# Editing a minibinder against structural protein P5

The target is structural protein P5 from Acetobacteraceae, possibly a single domain of it.

Target sequence: MTMPQTPTRPPRGIRNNNPGNLNFAHQPGAMLEPAGPGITPRFAHFSTSEAGLMALRDQLCRYMVRDRLDTVACIISQWAPPAENDTRRYIDTVAQVLGVTPDTVLGPPTATLLASLMEAIIHYENGQNPYGRLVAQVAAALPALRQTPAT

Starting binder sequence: MSKKLKKARKKFVDLFDELMELRRQASENPDDPKLQKKLKKKMIKTLKKQFKVEKKIVKYSAEDKARKAAQ

A model of the two together, with the target as the first chain:
């Protein structure tokens, strides 16, 4: 949450090309973020915006397919664990953007769902979404690993 | 990448841009219930179009992959 009074440097997620604020886990195109004064680095830094968006997309797919998290409440609780006071607000905000309740079953991770979910998470995490159409481009390019039977 | 797949992906992105504009208008006008209802109807239509285009993307992607595997 940045202060609105003066222009500041971009939020950490934007600076890292990591708009989902993913922890570093050797994702394609990722390095550990640079160390700062008094900070132990933990987040990924991606060399391009596209790589960071792909990592966000792929993590959401893993939650929905592998981990079988099928509601906004479940996905965001895993994404931003309840140990932080903001998890309920985060859940409610994302659900409102999607036009669903926190407990609505979302169905499979289609490109349509992923684009909207990615947008909502990016905006919440960073206070902005500077990527615009690139979000949809990355979602629409989802590789074969998410291919379910077309029928 | 085939022409059909490129065209379908472009259409998907164009529809996403439309959806984002509709969401922006809804957020800027929270106290106008007639507009909210109109925008909700438009958002639903746009989402339905996105799903339809996505089915084409999935189909054309599978066709392109099968073609490359045969090379």
């Amino acid at each position: 949450m940045t202060m609105p009074q003066t222009p500041t440097r971009p939020p950490r997620g934007i600076r890292n090309n990591n708009p989902g604020n993913l922890n570093f886990a050797h994702q394609p195109g990722a390095m550990l973020e640079p160390a700062g004064p008094g900070i132990t680095p933990r987040f990924a830094h991606f060399s391009t915006s596209e790589a960071g968006l792909m990592a966000l997309r792929d993590q959401l797919c893993r939650y929905m397919v592998r981990d079988r998290l099928d509601t906004v409440a479940c996905i965001i609780s895993q994404w931003a664990p309840p140990a932080e006071n903001d998890t309920r607000r985060y859940i409610d905000t994302v659900a409102q953007v999607l036009g669903v309740t926190p407990d609505t079953v979302l169905g499979p991770p289609t490109a349509t769902l992923l684009a909207s979910l990615m947008e909502a998470i990016i905006h919440y995490e960073n206070g902005q979404n500077p990527y615009g159409r690139l979000v949809a481009q990355v979602a629409a390019a989802l590789p074969a690993l998410r291919q379910t039977p077309a029928t | 990448m085939s022409k059909k797949l490129k065209k379908a992906r472009k259409k998907f992105v164009d529809l996403f841009d439309e959806l984002m504009e509709l969401r922006r208008q809804a957020s800027e006008n929270p106290d106008d219930p007639k507009l909210q209802k109109k925008l909700k109807k438009k958002m639903i239509k746009t989402l339905k179009k996105q799903f339809k285009v996505e089915k084409k993307i999935v189909k054309y992607s599978a066709e392109d992959k099968a073609r490359k595997a045969a090379q």

All structures and outcomes here are computed, not measured, and real binding may differ.

## 1. F12Y

Binder F12, in helix 1, rests against target A111, T112, A136 and A140. The F12Y variant is predicted to bind far worse than the starting design, and it has no reliable placement on the target. This alanine-rich patch probably offers too little room or hydrogen bonding for an added hydroxyl.

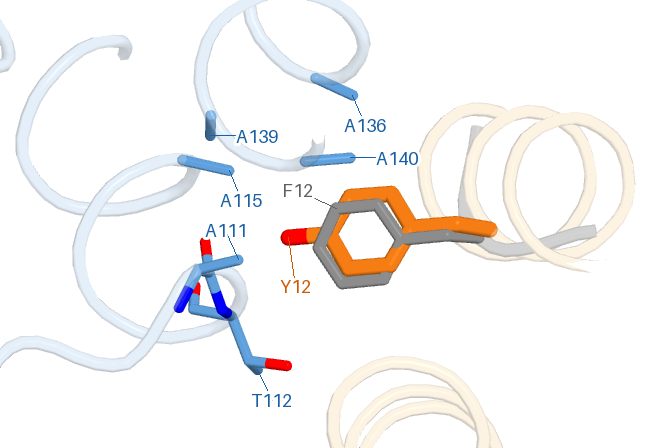
F12Y overlaid on the earlier pose near target A111, T112, A136 and A140, with the old side chain gray, the new one orange and target residues blue. These views use one predicted model apiece and draw its polar contacts as dashes; only those that persist from model to model count as bonds in the text.

## 2. M20V and I57P

Binder M20 in helix 1 lies against target E119, while I57 in helix 2 grazes target A140. Under these edits, the interface is expected to become much weaker. No dependable binding position emerges. Valine has less reach than methionine and proline disrupts helices, so either could be responsible.

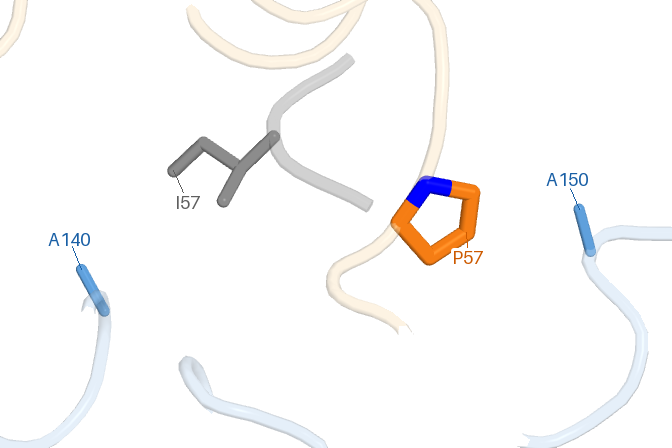
I57P overlaid on the earlier pose near target A140 and A150.

## 3. F12A, E54L and V58D

Binder F12 covers the target's alanine-rich patch. In helix 2, E54 touches target T110 and hydrogen-bonds to T112 and the backbone of A111 and T112, while V58 has no lasting contact. These edits are predicted to make the binder stick far less tightly, with its placement uncertain. Losing both an aromatic ring and a hydrogen-bond acceptor is plausibly costly, but the effects cannot be separated here.

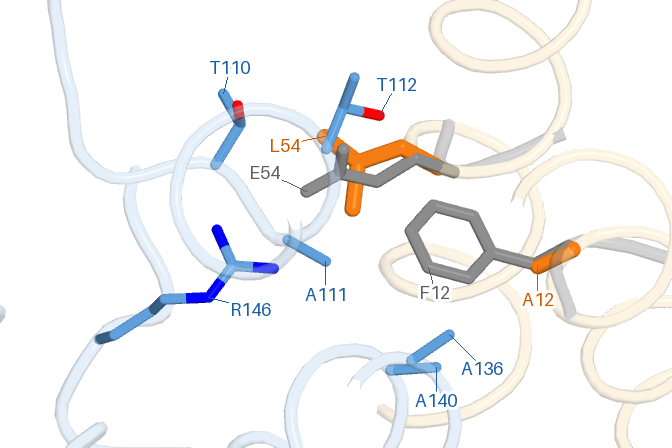
E54L and F12A overlaid on the earlier pose near target T110, A111, T112, A136 and A140.

## 4. E54L

Here only binder E54 changes, at its contact with target T110, A111 and T112, the start of a target helix. The variant is modelled as a far worse binder than the starting design and lacks a reliable pose. Backbone NH groups at the start of a helix need acceptors, which a carboxylate likely supplies and leucine cannot.

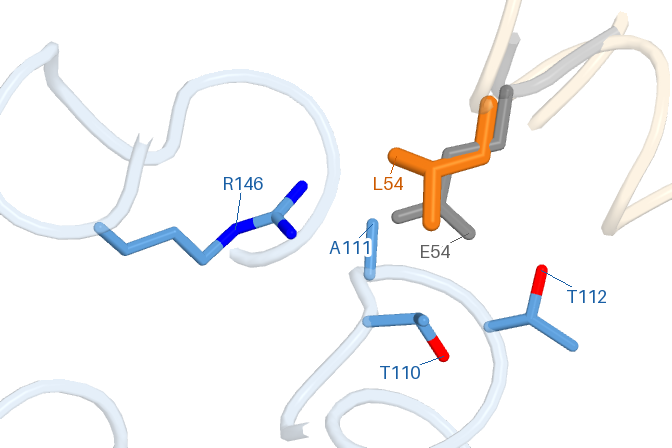
E54L overlaid on the earlier pose near target T110, A111 and T112.

## 5. R23L and A62D

Binder R23 in helix 1 hydrogen-bonds to target S116, and A62 in helix 2 makes no regular contact. With these edits, the predicted interface becomes much weaker. The variant cannot be placed with confidence. Leucine's inability to bond to the serine is a plausible cause, though A62D may contribute.

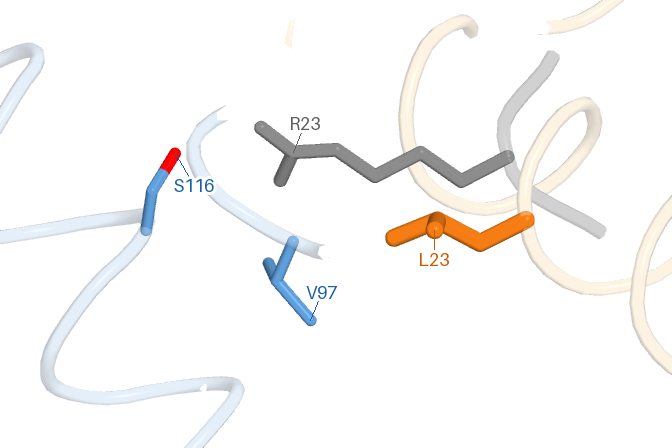
R23L near target V97 and S116.

## 6. E54D

This edit shortens binder E54, the hydrogen-bond partner of target A111 and T112, while keeping its charge. Put simply, E54D is expected to make the binder stick far less tightly. Its position on the target is unresolved. Charge alone seems insufficient, and the carboxylate probably needs glutamate's extra methylene to reach the target backbone.

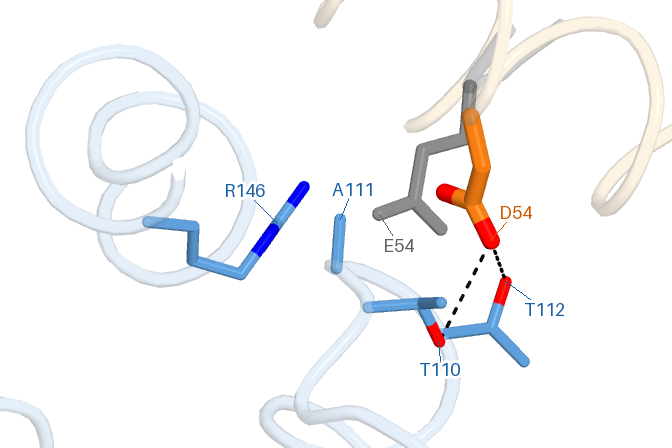
E54D overlaid on the earlier pose near target T110, A111 and T112.

## 7. R9I

Binder R9, early in helix 1, leans against target A141. The R9I variant is predicted to be a better binder than the starting design. I9 lies against target A140, and a compact nonpolar side chain probably suits these alanines better than a flexible, charged one. Binder F16 also trades target V135 for S116, and Q50 loosens from target T112. R9I is carried forward in the best design so far.

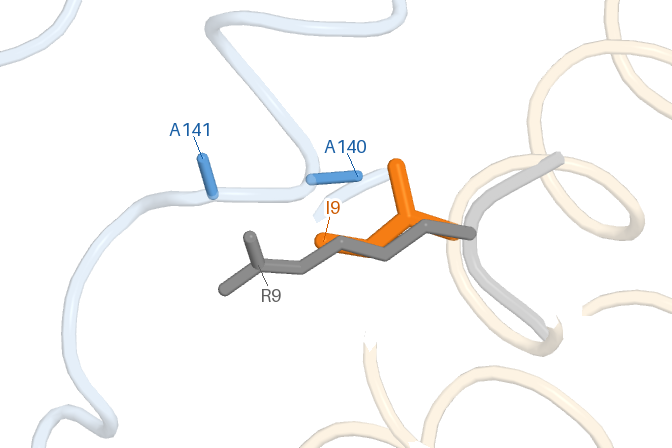
R9I near target A140 and A141.

## 8. K10N, K42Q and K65A

Binder K10 in helix 1 only brushes target R133, and K42 and K65 in helix 2 have no lasting target contacts. Under these edits, the interface is expected to stay about as strong. N10 still brushes R133, and the other two positions remain unengaged, so these charges seem to matter little here. The edits are not kept.

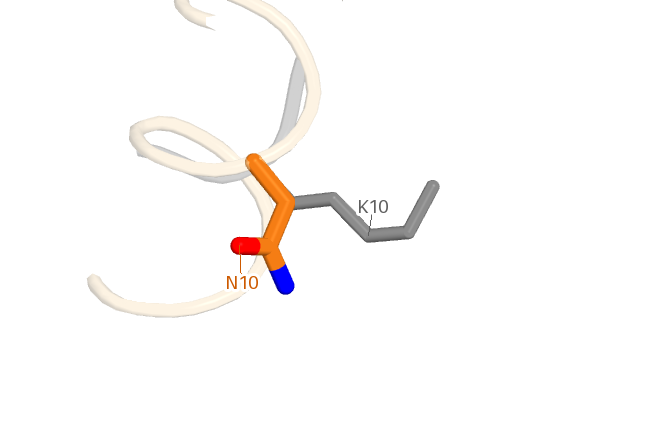
K10N, with no target residue close enough to be drawn.

## 9. K10Q, F16Y and E54Q

Binder K10 grazes target R133, F16 in helix 1 sits against target A115, S116, E119 and A136, and E54 bonds to target A111 and T112. These edits are predicted to loosen binding greatly.

Y16 gains hydrogen bonds to target S116 and E119, but Q54 leaves its usual partners for the backbone of target A140. Binder F12 loses target T112 and A136, and M20 loses E119. The new bonds, including one from binder Q50 to target T112, apparently cannot repay this rearrangement, though no single edit can be blamed.

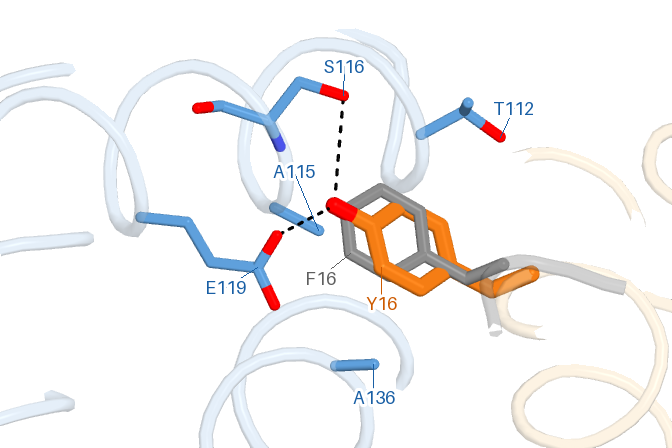
F16Y among target T112, A115, S116, E119 and A136.

## 10. K10N and K65A

Binder K10 lies at the fringe of target R133, and K65 makes no consistent contact. This variant is modelled as about as good a binder as the best design so far. N10 remains marginal, and binder Q50 gains a hydrogen bond to target T112 without evident benefit. Both lysines again seem dispensable, and the edits are not kept.

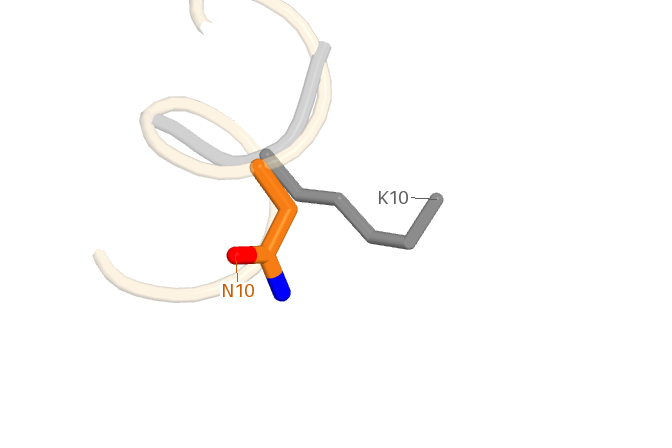
K10N, shown without target residues because none is near enough.

## 11. K10M, F16Q and E54D

Binder K10 brushes target R133, F16 spans target A115, S116, E119 and A136, and E54 bonds to target A111 and T112. With these edits, the computed interface becomes much weaker. No trustworthy pose is found. E54D was damaging alone and may suffice as an explanation, although glutamine also gives up the broad nonpolar face of F16.

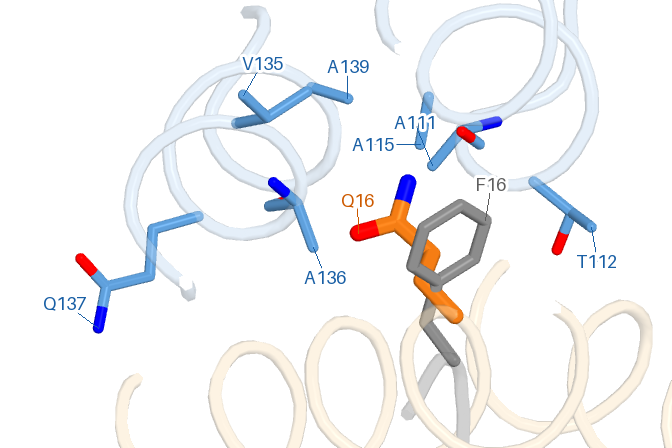
F16Q overlaid on the earlier pose near target A111, T112, A115 and A136.

## 12. V13A and Q50N

Binder V13 in helix 1 nestles against target R133, A136 and Q137, while Q50 in helix 2 grazes target T112. These edits are expected to make the binder stick less tightly. A13 only skims valine's partners, and N50 remains marginal. Binder I9 gains target Q137 and A141, but M20 loses E119. Poorer filling at position 13 is the likelier cause, though it is not tested alone.

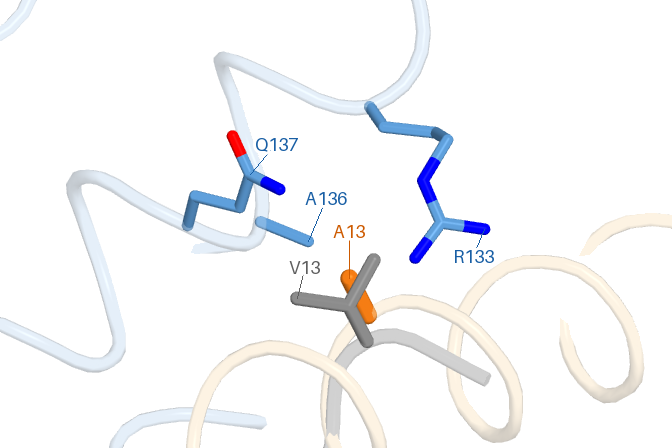
V13A near target R133, A136 and Q137.

## 13. D17E and L47F

Binder D17 in helix 1 forms a salt bridge with target R133, and L47 in helix 2 makes only slight contact with target T112. The variant is predicted to bind better than the best design so far. E17 keeps the salt bridge, while F47 and binder Q50 now press against T112. The larger ring may fill a gap, or the longer acid may meet the arginine more comfortably. Both edits are carried forward.

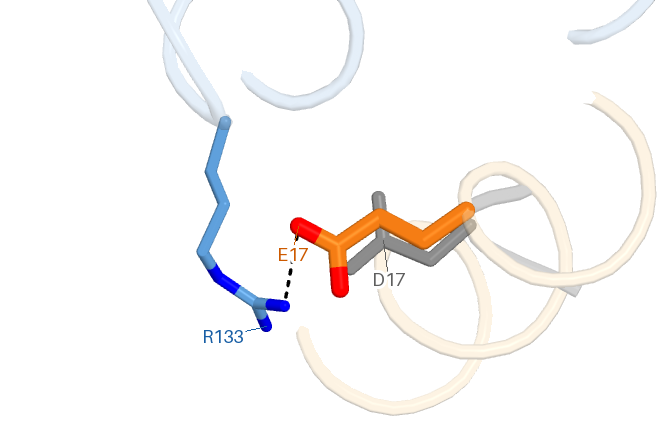
D17E beside target R133.

## 14. K10N, S27I and V58I

In the best design so far, binder K10 sits close to the like charge of target R133. Binder S27 in helix 1 has no regular contact, and V58 touches target R146. Under these edits, the interface is expected to become stronger.

N10 hydrogen-bonds to R133, I27 brushes target Q96 and V97, and I58 has no lasting contact. Binder E54 loses its bonds to target T112 but keeps the one to the A111 backbone. Replacing repulsion with a hydrogen bond may help, yet K10N brought no evident gain in earlier combinations, so the credit is uncertain. All three edits are carried forward.

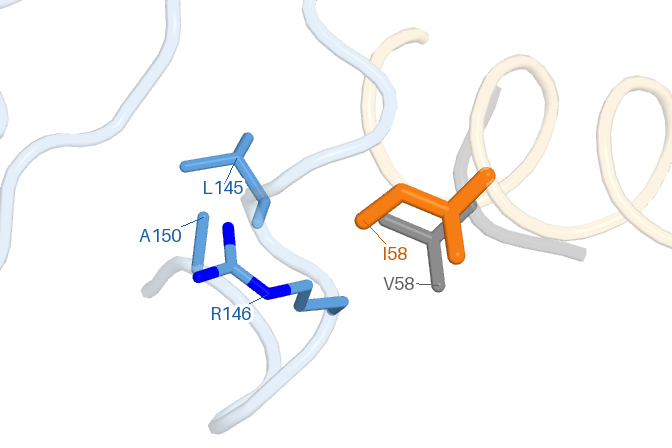
V58I near target L145, R146 and A150.

## 15. K42Q and F51R

Binder K42 has no regular target contact. Neither does F51 in helix 2, although it touched target T110 and T112 in the starting design. These edits are predicted to leave the binder sticking about as tightly as before. Neither new side chain engages the target, which probably explains the tolerance. The edits are not kept.

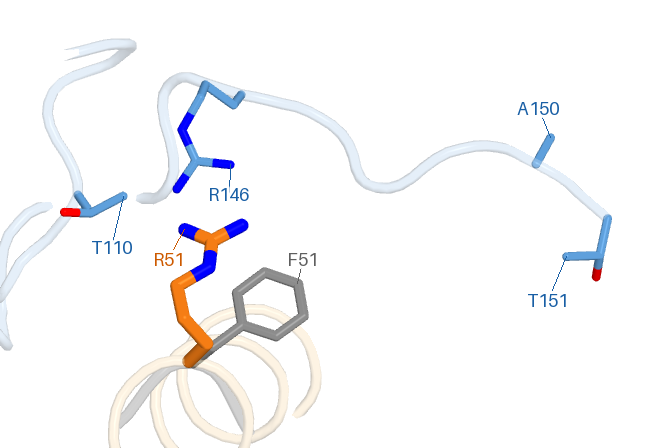
F51R near target T110 and R146.

## 16. F16W

Binder F16 lies against target A115, S116, E119 and A136. The F16W variant is modelled as a far worse binder than the best design so far. W16 keeps those partners and adds T112, and binder I58 reaches target P143. However, binder M20 loses target E119 and Q50 loses T112. The larger ring probably pushes its neighbors away from the target.

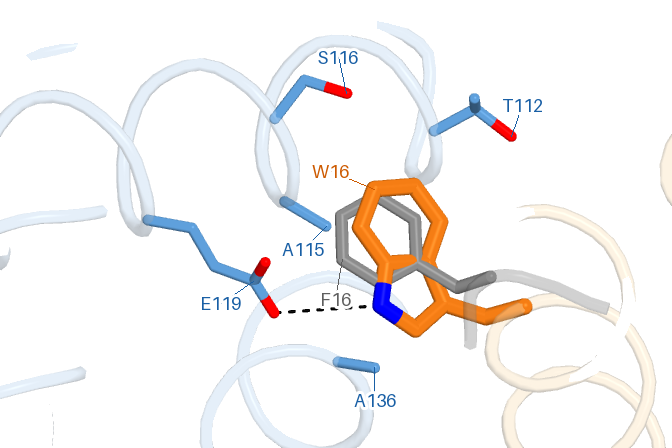
F16W among target T112, A115, S116, E119 and A136.

## 17. L19M, M20E and E54Y

Binder L19 in helix 1 grazes target T112 and S116, M20 rests against target E119, and E54 bonds to the backbone of target A111. With these edits, the predicted interface becomes much weaker. The variant has no reliable placement. E20 would put an acid beside an acid, and Y54 replaces the carboxylate with a bulky ring, so either may be at fault.

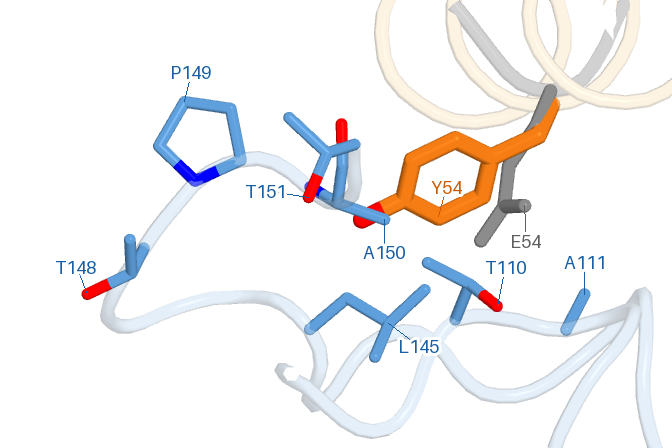
E54Y overlaid on the earlier pose near target T110 and A111.

## The resulting design

The best design overall is variant 14, which carries R9I, K10N, D17E, S27I, L47F and V58I. It is predicted to bind far better than the starting design, and its interface is modelled with confidence.

Final binder sequence: MSKKLKKAINKFVDLFEELMELRRQAIENPDDPKLQKKLKKKMIKTFKKQFKVEKKIIKYSAEDKARKAAQ

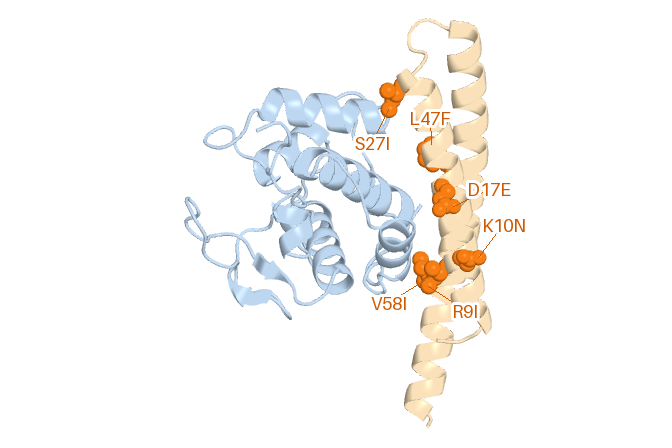
The final complex, with the target pale blue, the binder pale orange and side chains that differ from the start as orange spheres.

## What this target wants from a binder

The predictions favor a closely fitted nonpolar face on binder helix 1. Phenylalanine suits position 12, against target A111, T112 and A140, and position 16, against target A115, S116, E119 and A136. Isoleucine suits position 9 near target A140. Binder V13 and M20 appear worth keeping, though neither was changed alone.

Polar contacts border this face. In the favored design, binder D14 and E17 form salt bridges with target R133, N10 hydrogen-bonds to it, and R23 bonds to target S116. On helix 2, the predictions favor glutamate at position 54 to reach the backbone of target A111, with binder F47 and Q50 against target T112. Binder positions 42, 51 and 65 appear tolerant.

The predictions argue against tyrosine at binder position 12, tryptophan at 16, and a shorter or uncharged side chain at 54. An acid facing target E119 and a proline within helix 2 also look risky, although each appears only alongside other edits.